# Shaping a nanobody against ribosomal protein bS6

The site on small ribosomal subunit protein bS6 from Nitrospirota posed a mixed chemical problem. A binder had to cover a β-sheet whose hydrophobic side chains lay among lysines and glutamates, while accommodating a C-terminal tail, rich in proline, alanine and glycine, that offered mostly backbone and small side chains. Nothing was tested at the bench: all structures and binding effects came from computation.

Target sequence: MELYESLFIIRPTLSDEETTTLIEKMKGTVTKNGATLVRAENWGRKKLAYEIKRERKGTYVYFYFQGPGTTIADLERAYRLEDSIIKFLTVKLEQEPAPPRGAPVAAPAAQGATVGGVQ

Starting nanobody: EVQLVESGGGLVQPGRSLTLSCAASGFNIGFYRMGWYRQAPGKQRELVAAIDNERINYADSVKGRFTISRDNAKNSIYLQMNSLRPEDTALYYCAARFLFLDDGIYWGQGTQVTVSS

In silico complex, binder last:
């Protein structure tokens, strides 16, 4: 059994009801194969760092779960089938994550290099 | 509390090597684009190298001499700096930005690298 964090971004154009339905569908995909969904969080609509599939905002959803590696294949297949999921990333963890944080706090200002810096 | 702590800086002669380290705490670097920036006196802060799960990028001035790497188990990134030149003299900063999110950059305090005869 391995530890995973998975983040996916939902188009901002879905209604709250449609968004909730999609999130519940993805939760079910995690648990249907015996994985344990430890946390699932809707981080809300946020501005994207760059345009993704013609969107400049998206709803960020975070899952932390424990399960076999086959859970990742099933989950990411499910993500790919959803037109409303515009981006996702899953990371294998070596240890339990620090408590999640919706978004990082703003960095100190006055960085000329921040424009076009971390790419 | 989120922190980035750089180490490994120092005074070295031209042509020598240094390895910089940046340890992150308060977050998992797996969802972040991590990077090294540097700022010489009187100059703007500039990107040196950046790394995430998908890409590594280098400034043209350091390609072939510097190597960025990442160790998720130690929640750290590194910068191997070979063939150091006086123009590499700068304060080197670790930086982190959450992937895909336009919400700001975390910065470390910096570690000084001085290359002189």
């Amino acid at each position: 059994m391995e530890l995973y964090e998975s983040l996916f971004i939902i188009r901002p154009t879905l209604s709250d009801e449609e968004t909730t339905t999609l999130i519940e569908k993805m939760k079910g995909t995690v648990t249907k194969n015996g994985a344990t969904l430890v946390r699932a969080e809707n981080w809300g609509r946020k501005k994207l760092a760059y345009e993704i599939k013609r969107e400049r905002k998206g709803t960020y959803v975070y899952f932390y779960f424990q399960g076999p590696g086959t859970t990742i294949a099933d989950l990411e297949r499910a993500y790919r089938l959803e037109d409303s999921i515009i981006k996702f990333l899953t990371v294998k963890l070596e240890q339990e994550p620090a408590p999640p944080r919706g978004a990082p706090v703003a960095a100190p200002a006055a960085q000329g290099a921040t424009v076009g810096g971390v790419q | 509390e989120v922190q980035l702590v750089e180490s490994g800086g120092g005074l070295v002669q031209p042509g020598r090597s240094l390895t910089l380290s940046c340890a992150a705490s308060g977050f998992n670097i797996g969802f972040y684009r991590m990077g090294w920036y540097r700022q010489a006196p009187g100059k703007q802060r500039e990107l040196v190298a950046a790394i995430d799960n998908e890409r590594i990028n280098y400034a043209d001035s350091v390609k072939g001499r510097f190597t960025i790497s990442r160790d998720n188990a130690k929640n750290s990134i590194y910068l191997q700096m070979n063939s150091l030149r006086p123009e590499d003299t700068a304060l080197y900063y670790c930086a982190a930005r959450f992937l895909f999110l336009d919400d700001g950059i975390y910065w470390g305090q910096g570690t000084q690298v001085t290359v002189s005869s």

Residues are numbered sequentially along each chain, not by an antibody scheme. Each round was compared with the baseline, the best design up to that point.

In the starting model, the binder's Phe31 in CDR1 lay across the target's sheet. CDR3 contributed Phe98, Phe100 and Leu101, along with a salt bridge from Asp102 to target Lys47. The target's tail ran alongside the binder's loops and framework.

## Round 1: Phe31→Tyr/Phe100→Leu/Asp103→Glu

Phe31→Tyr/Phe100→Leu/Asp103→Glu scored below the starting design. Phe31 had covered target Leu7, Tyr62, Leu89 and Val91, and Phe100 had rested against target Ile9, Tyr50 and Lys87. The variant could not be placed reliably. A hydroxyl on one ring or removal of the other may have spoiled the hydrophobic fit, but the mutations were not separated.

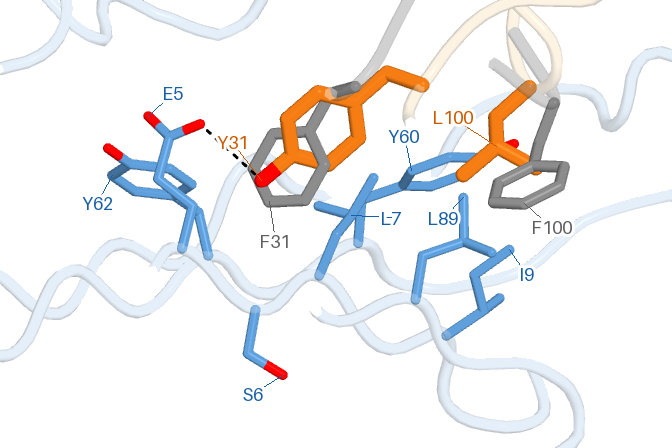
Phe100→Leu and Phe31→Tyr, with old side chains in gray, new ones in orange, and target residues including Leu7, Ile9 and Leu89 in blue. In every panel, a dashed line is a polar contact in that particular model; a bond that most other predictions lack is treated as absent in the text.

## Round 2: Phe27→Gln/Arg33→Ser/Phe98→Ile

Phe27→Gln/Arg33→Ser/Phe98→Ile gave a poorer predicted binder. Arg33 in CDR1 had hydrogen-bonded to the backbone of target Gln119, and Phe98 had sat among target Leu7, Trp43, Tyr60 and Pro104. Shorter side chains may have fallen short of these partners, although there was no dependable model to check.

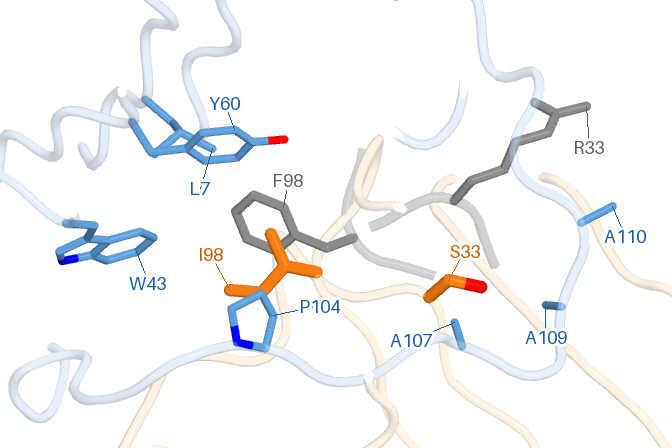
Phe98→Ile and Arg33→Ser, with target Leu7, Trp43, Tyr60 and Pro104.

## Round 3: Phe27→Trp

Phe27→Trp scored about level with the baseline and was not kept. The larger CDR1 ring turned a glancing contact with target Arg101 into a fuller one. Binder Asn28 and Trp107 also gained contacts, while Phe31 lost target Tyr62, for no net benefit.

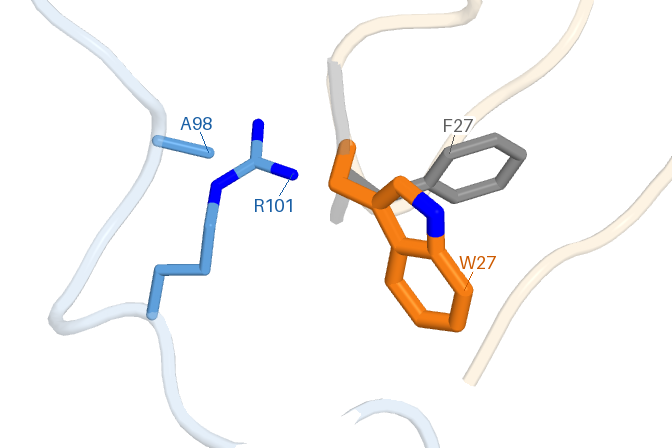
Phe27→Trp, with target Ala98 and Arg101.

## Round 4: Asn53→Pro/Phe98→Val/Asp102→Glu

Asn53→Pro/Phe98→Val/Asp102→Glu made little difference, so the starting design remained the baseline. In a shifted pose, Pro53 in CDR2 met target Leu89, and Val98 kept target Tyr60 and Pro104 but lost Leu7 and Trp43. Glu102 retained the backbone hydrogen bond to target Lys47 without the salt bridge. Gains and losses may have cancelled.

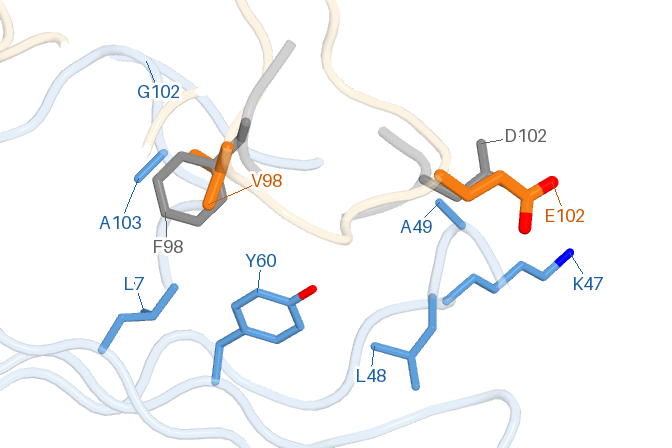
Phe98→Val and Asp102→Glu, with target Leu7, Lys47 and Tyr60.

## Round 5: Arg97→Ser/Phe98→His

Arg97→Ser/Phe98→His scored above the baseline and replaced it. Arg97 had leaned on target Val118; after the pose shifted, Ser97 contacted target Thr114 and hydrogen-bonded to the backbone of Val115. His98 only grazed target Leu7 and Tyr60, but binder Arg33 and Tyr37 gained hydrogen bonds to the tail's backbone. Smaller polar residues at the base of CDR3 may have let the tail settle differently, though neither mutation could be credited alone.

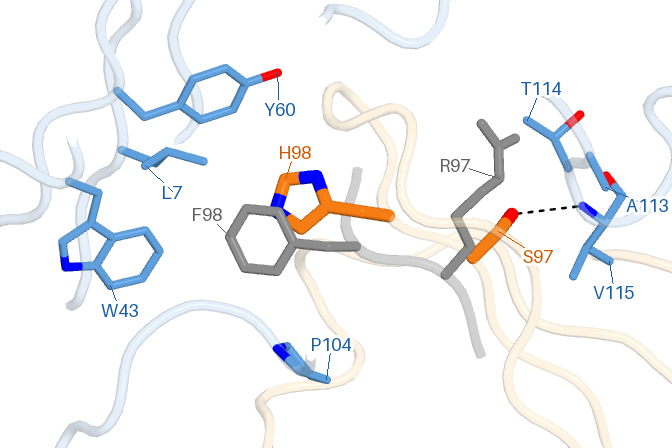
Phe98→His and Arg97→Ser, with target Leu7, Tyr60, Thr114 and Val115.

## Round 6: Gly30→Leu

Gly30→Leu produced a better predicted binder and was carried forward. Glycine in CDR1 had hardly reached target Leu89 and Val91, whereas leucine lay against Val91. The gain plausibly came from extending the hydrophobic contact beside binder Phe31.

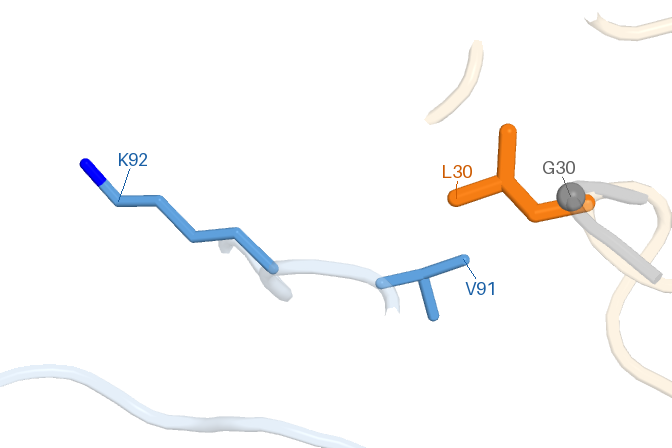
Gly30→Leu, with target Val91 and Lys92.

## Round 7: Leu30→Phe/Leu99→Ile

With Leu30→Phe/Leu99→Ile, the design scored below the baseline. Phe30 reached target Leu89 as well as Val91, and Ile99 in CDR3 stayed as peripheral as leucine had been. Binder His98 even gained a hydrogen bond to target Tyr60, so the contacts did not explain the decline.

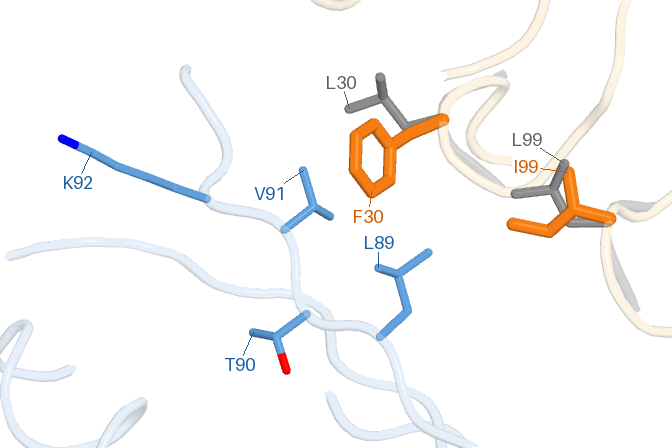
Leu30→Phe and Leu99→Ile, with target Leu89 through Lys92.

## Round 8: Leu30→Phe/Ala96→Met

Leu30→Phe/Ala96→Met was a much poorer predicted binder. Leu30 had contacted target Val91, and Ala96, at the start of CDR3, had just brushed target Val115. No trustworthy complex emerged. Since Phe30 had been accommodated in the previous round, crowding by methionine was the likelier, though unproven, cause.

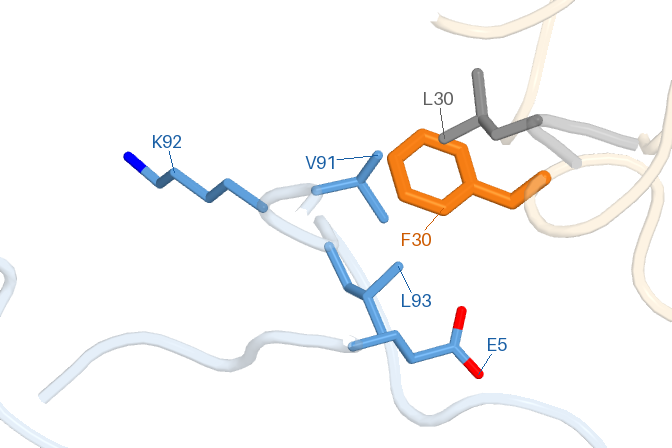
Leu30→Phe, with target Glu5, Val91 and Leu93.

## Round 9: Gly104→Val

Gly104→Val scored far below the baseline. This CDR3 glycine had only skimmed target Pro108, Ala110 and Ala113, yet replacing it left the binding mode uncertain. The loop may have needed a backbone conformation, or a clearance, that β-branched valine could not provide.

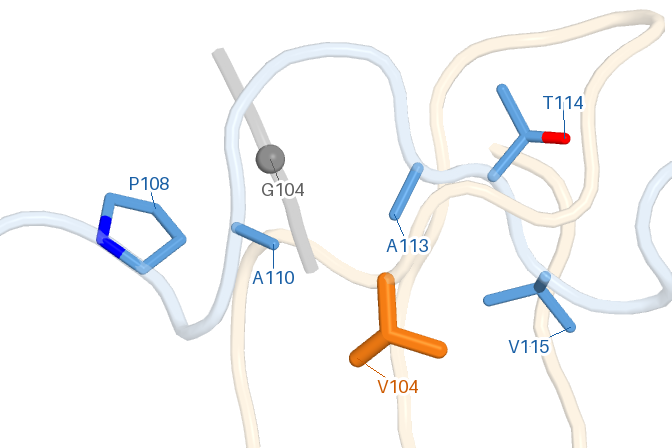
Gly104→Val superimposed on the earlier design's pose, with target Pro108, Ala110 and Ala113.

## Round 10: Tyr106→Gly

Tyr106→Gly made a far poorer predicted binder. The CDR3 tyrosine had rested on target Pro108, a favorable type of ring pairing, and the variant had no well-defined placement. Glycine probably removed a platform for the tail and may also have loosened the loop.

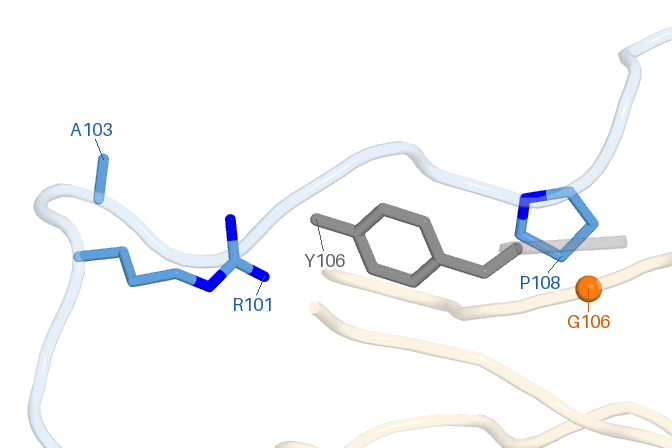
Tyr106→Gly, with target Arg101, Ala103 and Pro108.

## Round 11: Phe100→Asp

After Phe100→Asp, the design scored far below the baseline. The ring had contacted target Leu7, Ile9, Lys87 and Leu89. Aspartate kept the backbone hydrogen bond to target Ala49 and added a hydrogen bond to Tyr50 and a salt bridge to Lys87, but lost both leucines. The new polar bonds apparently could not repay the cost of putting a charge on this hydrophobic patch.

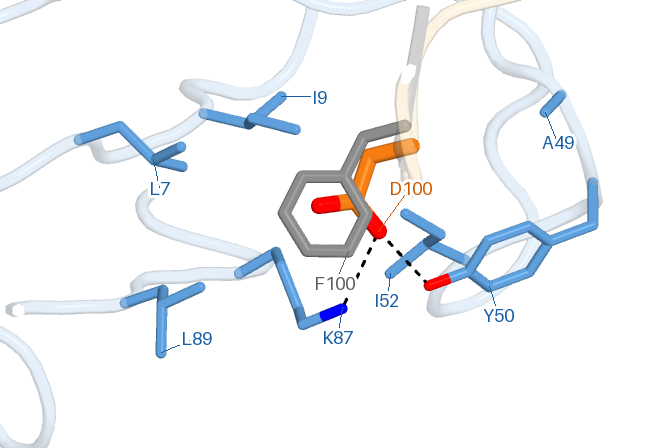
Phe100→Asp, with target Leu7, Ile9, Tyr50, Lys87 and Leu89.

## Round 12: His98→Leu

His98→Leu yielded a much poorer predicted binder. Histidine's faint contacts with target Leu7 and Tyr60 did not account for so large an effect, and the variant's pose was unreliable. Its flat shape or polarity may have supported CDR3 in this background.

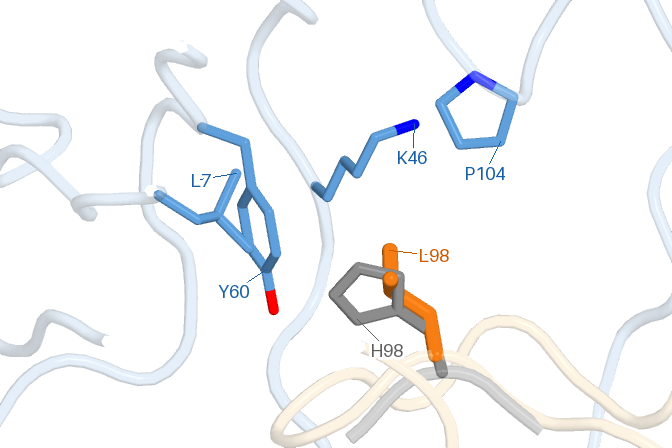
His98→Leu, with target Leu7, Lys46, Tyr60 and Pro104.

## Round 13: Gly26→Leu

Gly26→Leu left the prediction essentially unchanged and was not adopted. The CDR1 glycine had only grazed target Gly102, and leucine found no consistent partner, as might be expected at the rim of the interface.

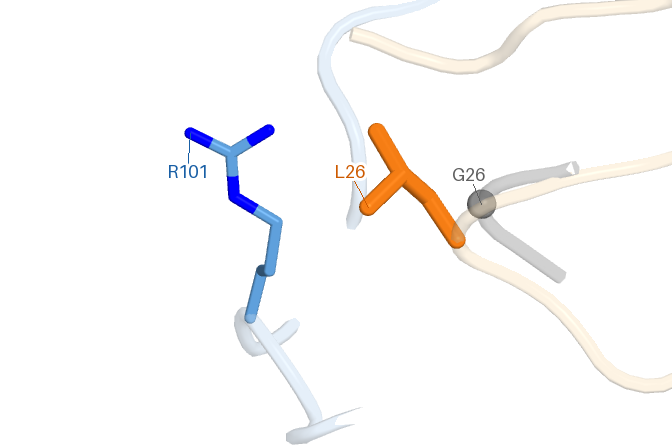
Gly26→Leu, with target Arg101.

## Round 14: Asp103→Phe

Asp103→Phe was a better predicted binder and became the baseline. The CDR3 aspartate had scarcely met target Pro108, whereas phenylalanine lay against target Pro104 and Ala106, a nonpolar stretch likely to suit a ring better than a carboxylate. The pose shifted as well: binder Arg33 exchanged its hydrogen bond to the backbone of target Val115 for bonds to Val118 and Gln119.

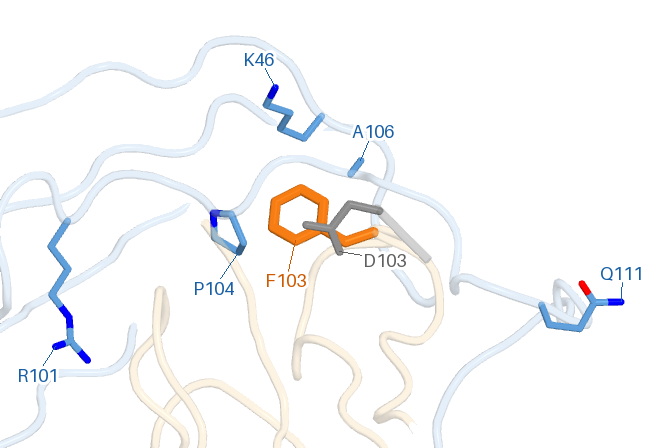
Asp103→Phe, with target Lys46, Pro104 and Ala106.

## Round 15: Ile29→Phe

Ile29→Phe scored on a par with the baseline, which stayed in place. Neither side chain at this CDR1 position engaged the target consistently. Binder Phe31 regained target Ser6 and Tyr62, and binder Arg55 bonded to the backbone of target Gln119, without evident benefit.

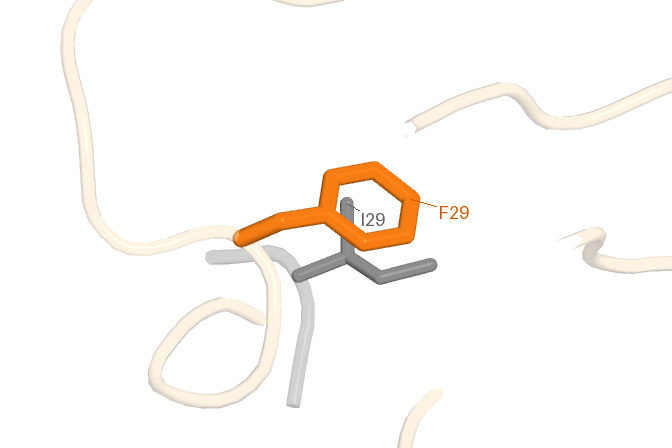
Ile29→Phe, with no target residue near enough to be drawn.

## Round 16: Ile105→Phe

Ile105→Phe scored far below the baseline. The CDR3 isoleucine had fitted against target Gly117, and the variant could not be positioned with confidence. Contact with glycine means lying close to the main chain, where a longer, rigid ring may not have fitted.

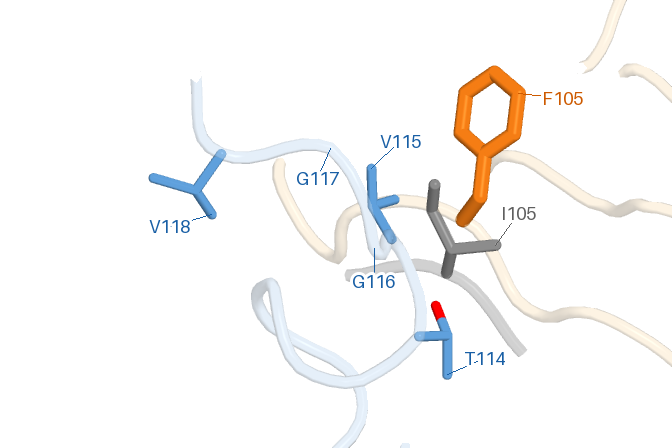
Ile105→Phe, with target Thr114 through Val118.

## Round 17: Phe31→Leu/Tyr32→Ala/Phe103→Trp

Phe31→Leu/Tyr32→Ala/Phe103→Trp resulted in a far poorer predicted binder, with no credible pose. Phe31 had spanned target Glu5, Leu7, Leu89 and Val91, while Phe103 and, marginally, Tyr32 had met target Pro104. Contacts with both sheet and tail were probably disturbed, but the blame could not be divided.

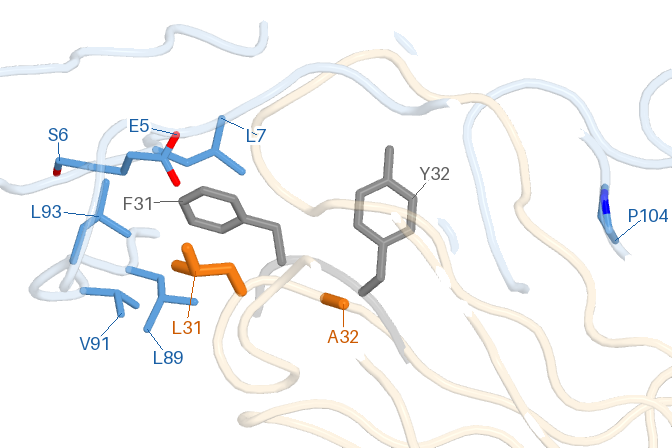
Phe31→Leu and Tyr32→Ala, with target Leu7, Leu89, Val91 and Pro104.

## Round 18: Ile29→Phe/Leu30→Gly/Tyr106→Phe

Ile29→Phe/Leu30→Gly/Tyr106→Phe scored above the baseline, and all three mutations were kept. Phe29 had no regular partner, and Gly30 gave up most of the contact with target Val91. Phe106 retained target Pro104, traded Ala107 for Ala106 and lost tyrosine's hydrogen bond to the backbone of Val105.

Binder Val2 now paired its backbone with target Val105, and binder Glu1 met target Ala107, while Arg33 and Tyr37 of the binder lost some tail contacts. Recruiting the N-terminus may have outweighed these losses. Phe29 alone had been neutral and Leu30 had earlier helped, so the credit belonged to the combination.

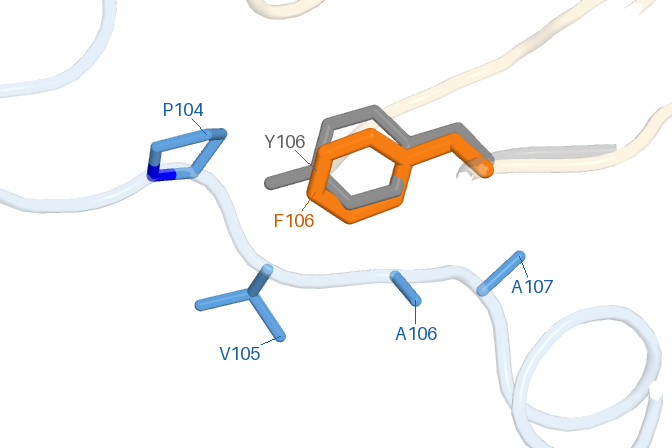
Tyr106→Phe, with target Pro104 through Ala107.

## Round 19: Asn28→Tyr/Ala96→Val/Ser97→Gly

Asn28→Tyr/Ala96→Val/Ser97→Gly scored far below the baseline. Asn28 in CDR1 had hydrogen-bonded to target Glu5 and contacted Pro99, while Ala96 and Ser97 had lightly touched target Val118. The variant's placement was uncertain. Losing the asparagine's bond or reshaping the base of CDR3 could each have contributed.

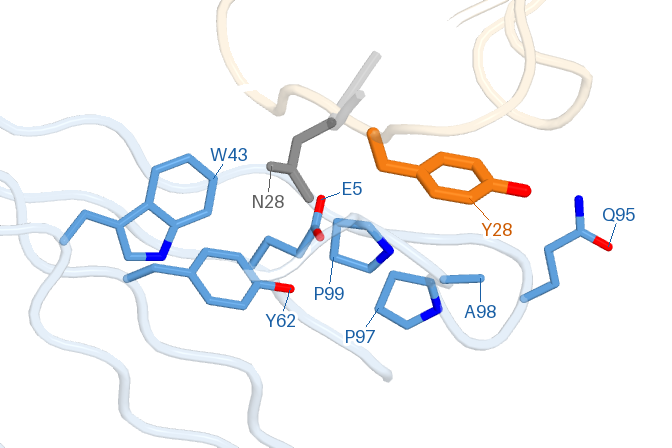
Asn28→Tyr superimposed on the earlier design's pose, with target Glu5, Tyr62 and Pro99.

## The resulting design

The best design came from round 18 and carried Ile29→Phe/Arg97→Ser/Phe98→His/Asp103→Phe/Tyr106→Phe, with position 30 back at glycine. It was a far better predicted binder than the start, and its interface was modelled with confidence.

Final sequence: EVQLVESGGGLVQPGRSLTLSCAASGFNFGFYRMGWYRQAPGKQRELVAAIDNERINYADSVKGRFTISRDNAKNSIYLQMNSLRPEDTALYYCAASHLFLDFGIFWGQGTQVTVSS

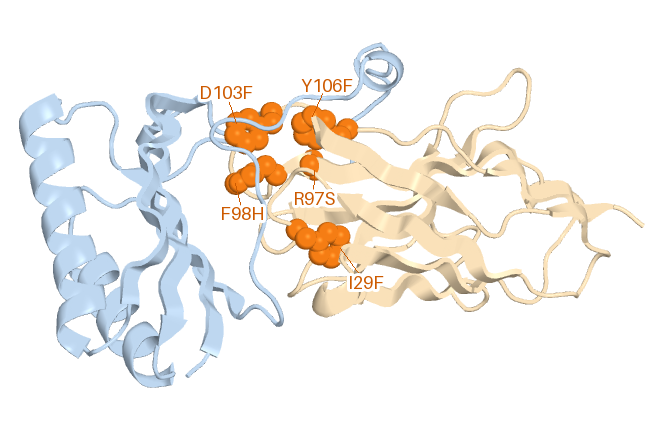
The whole final complex, with the target in pale blue, the binder in pale orange, and side chains that differ from the start as orange spheres.

## What this target wants from a binder

On the sheet, the predictions favored hydrophobic rings: binder Phe31 over target Leu7, Tyr62, Leu89 and Val91, and binder Phe100 against target Leu7, Lys87 and Leu89. Binder Leu101 covered target Lys46 and Tyr60. Polar contacts framed this core, with backbone bonds from binder positions 100 and 102 to target Ala49 and Lys47, the Asp102 salt bridge, and binder Asn28 bonded to target Glu5.

Along the tail, they favored aromatic residues at binder positions 103 and 106 around target Pro104, and isoleucine at 105 beside target Gly116 through Val118. Framework residues Val2, Tyr37 and Trp107 supplied hydrogen bonds to the tail's backbone. Within CDR3, the preferred supporting residues were small or polar: Ala96, Ser97, His98 and Gly104.

The predictions argued against aspartate at binder position 100, leucine at 98, valine at 104, phenylalanine at 105 and glycine at 106. Replacing Phe31 or enlarging Ala96 also fared badly, though only tested alongside other mutations. Extra bulk at 26, 27 or 29 did little on its own, and added polar bonds at 100 did not make up for lost hydrophobic cover.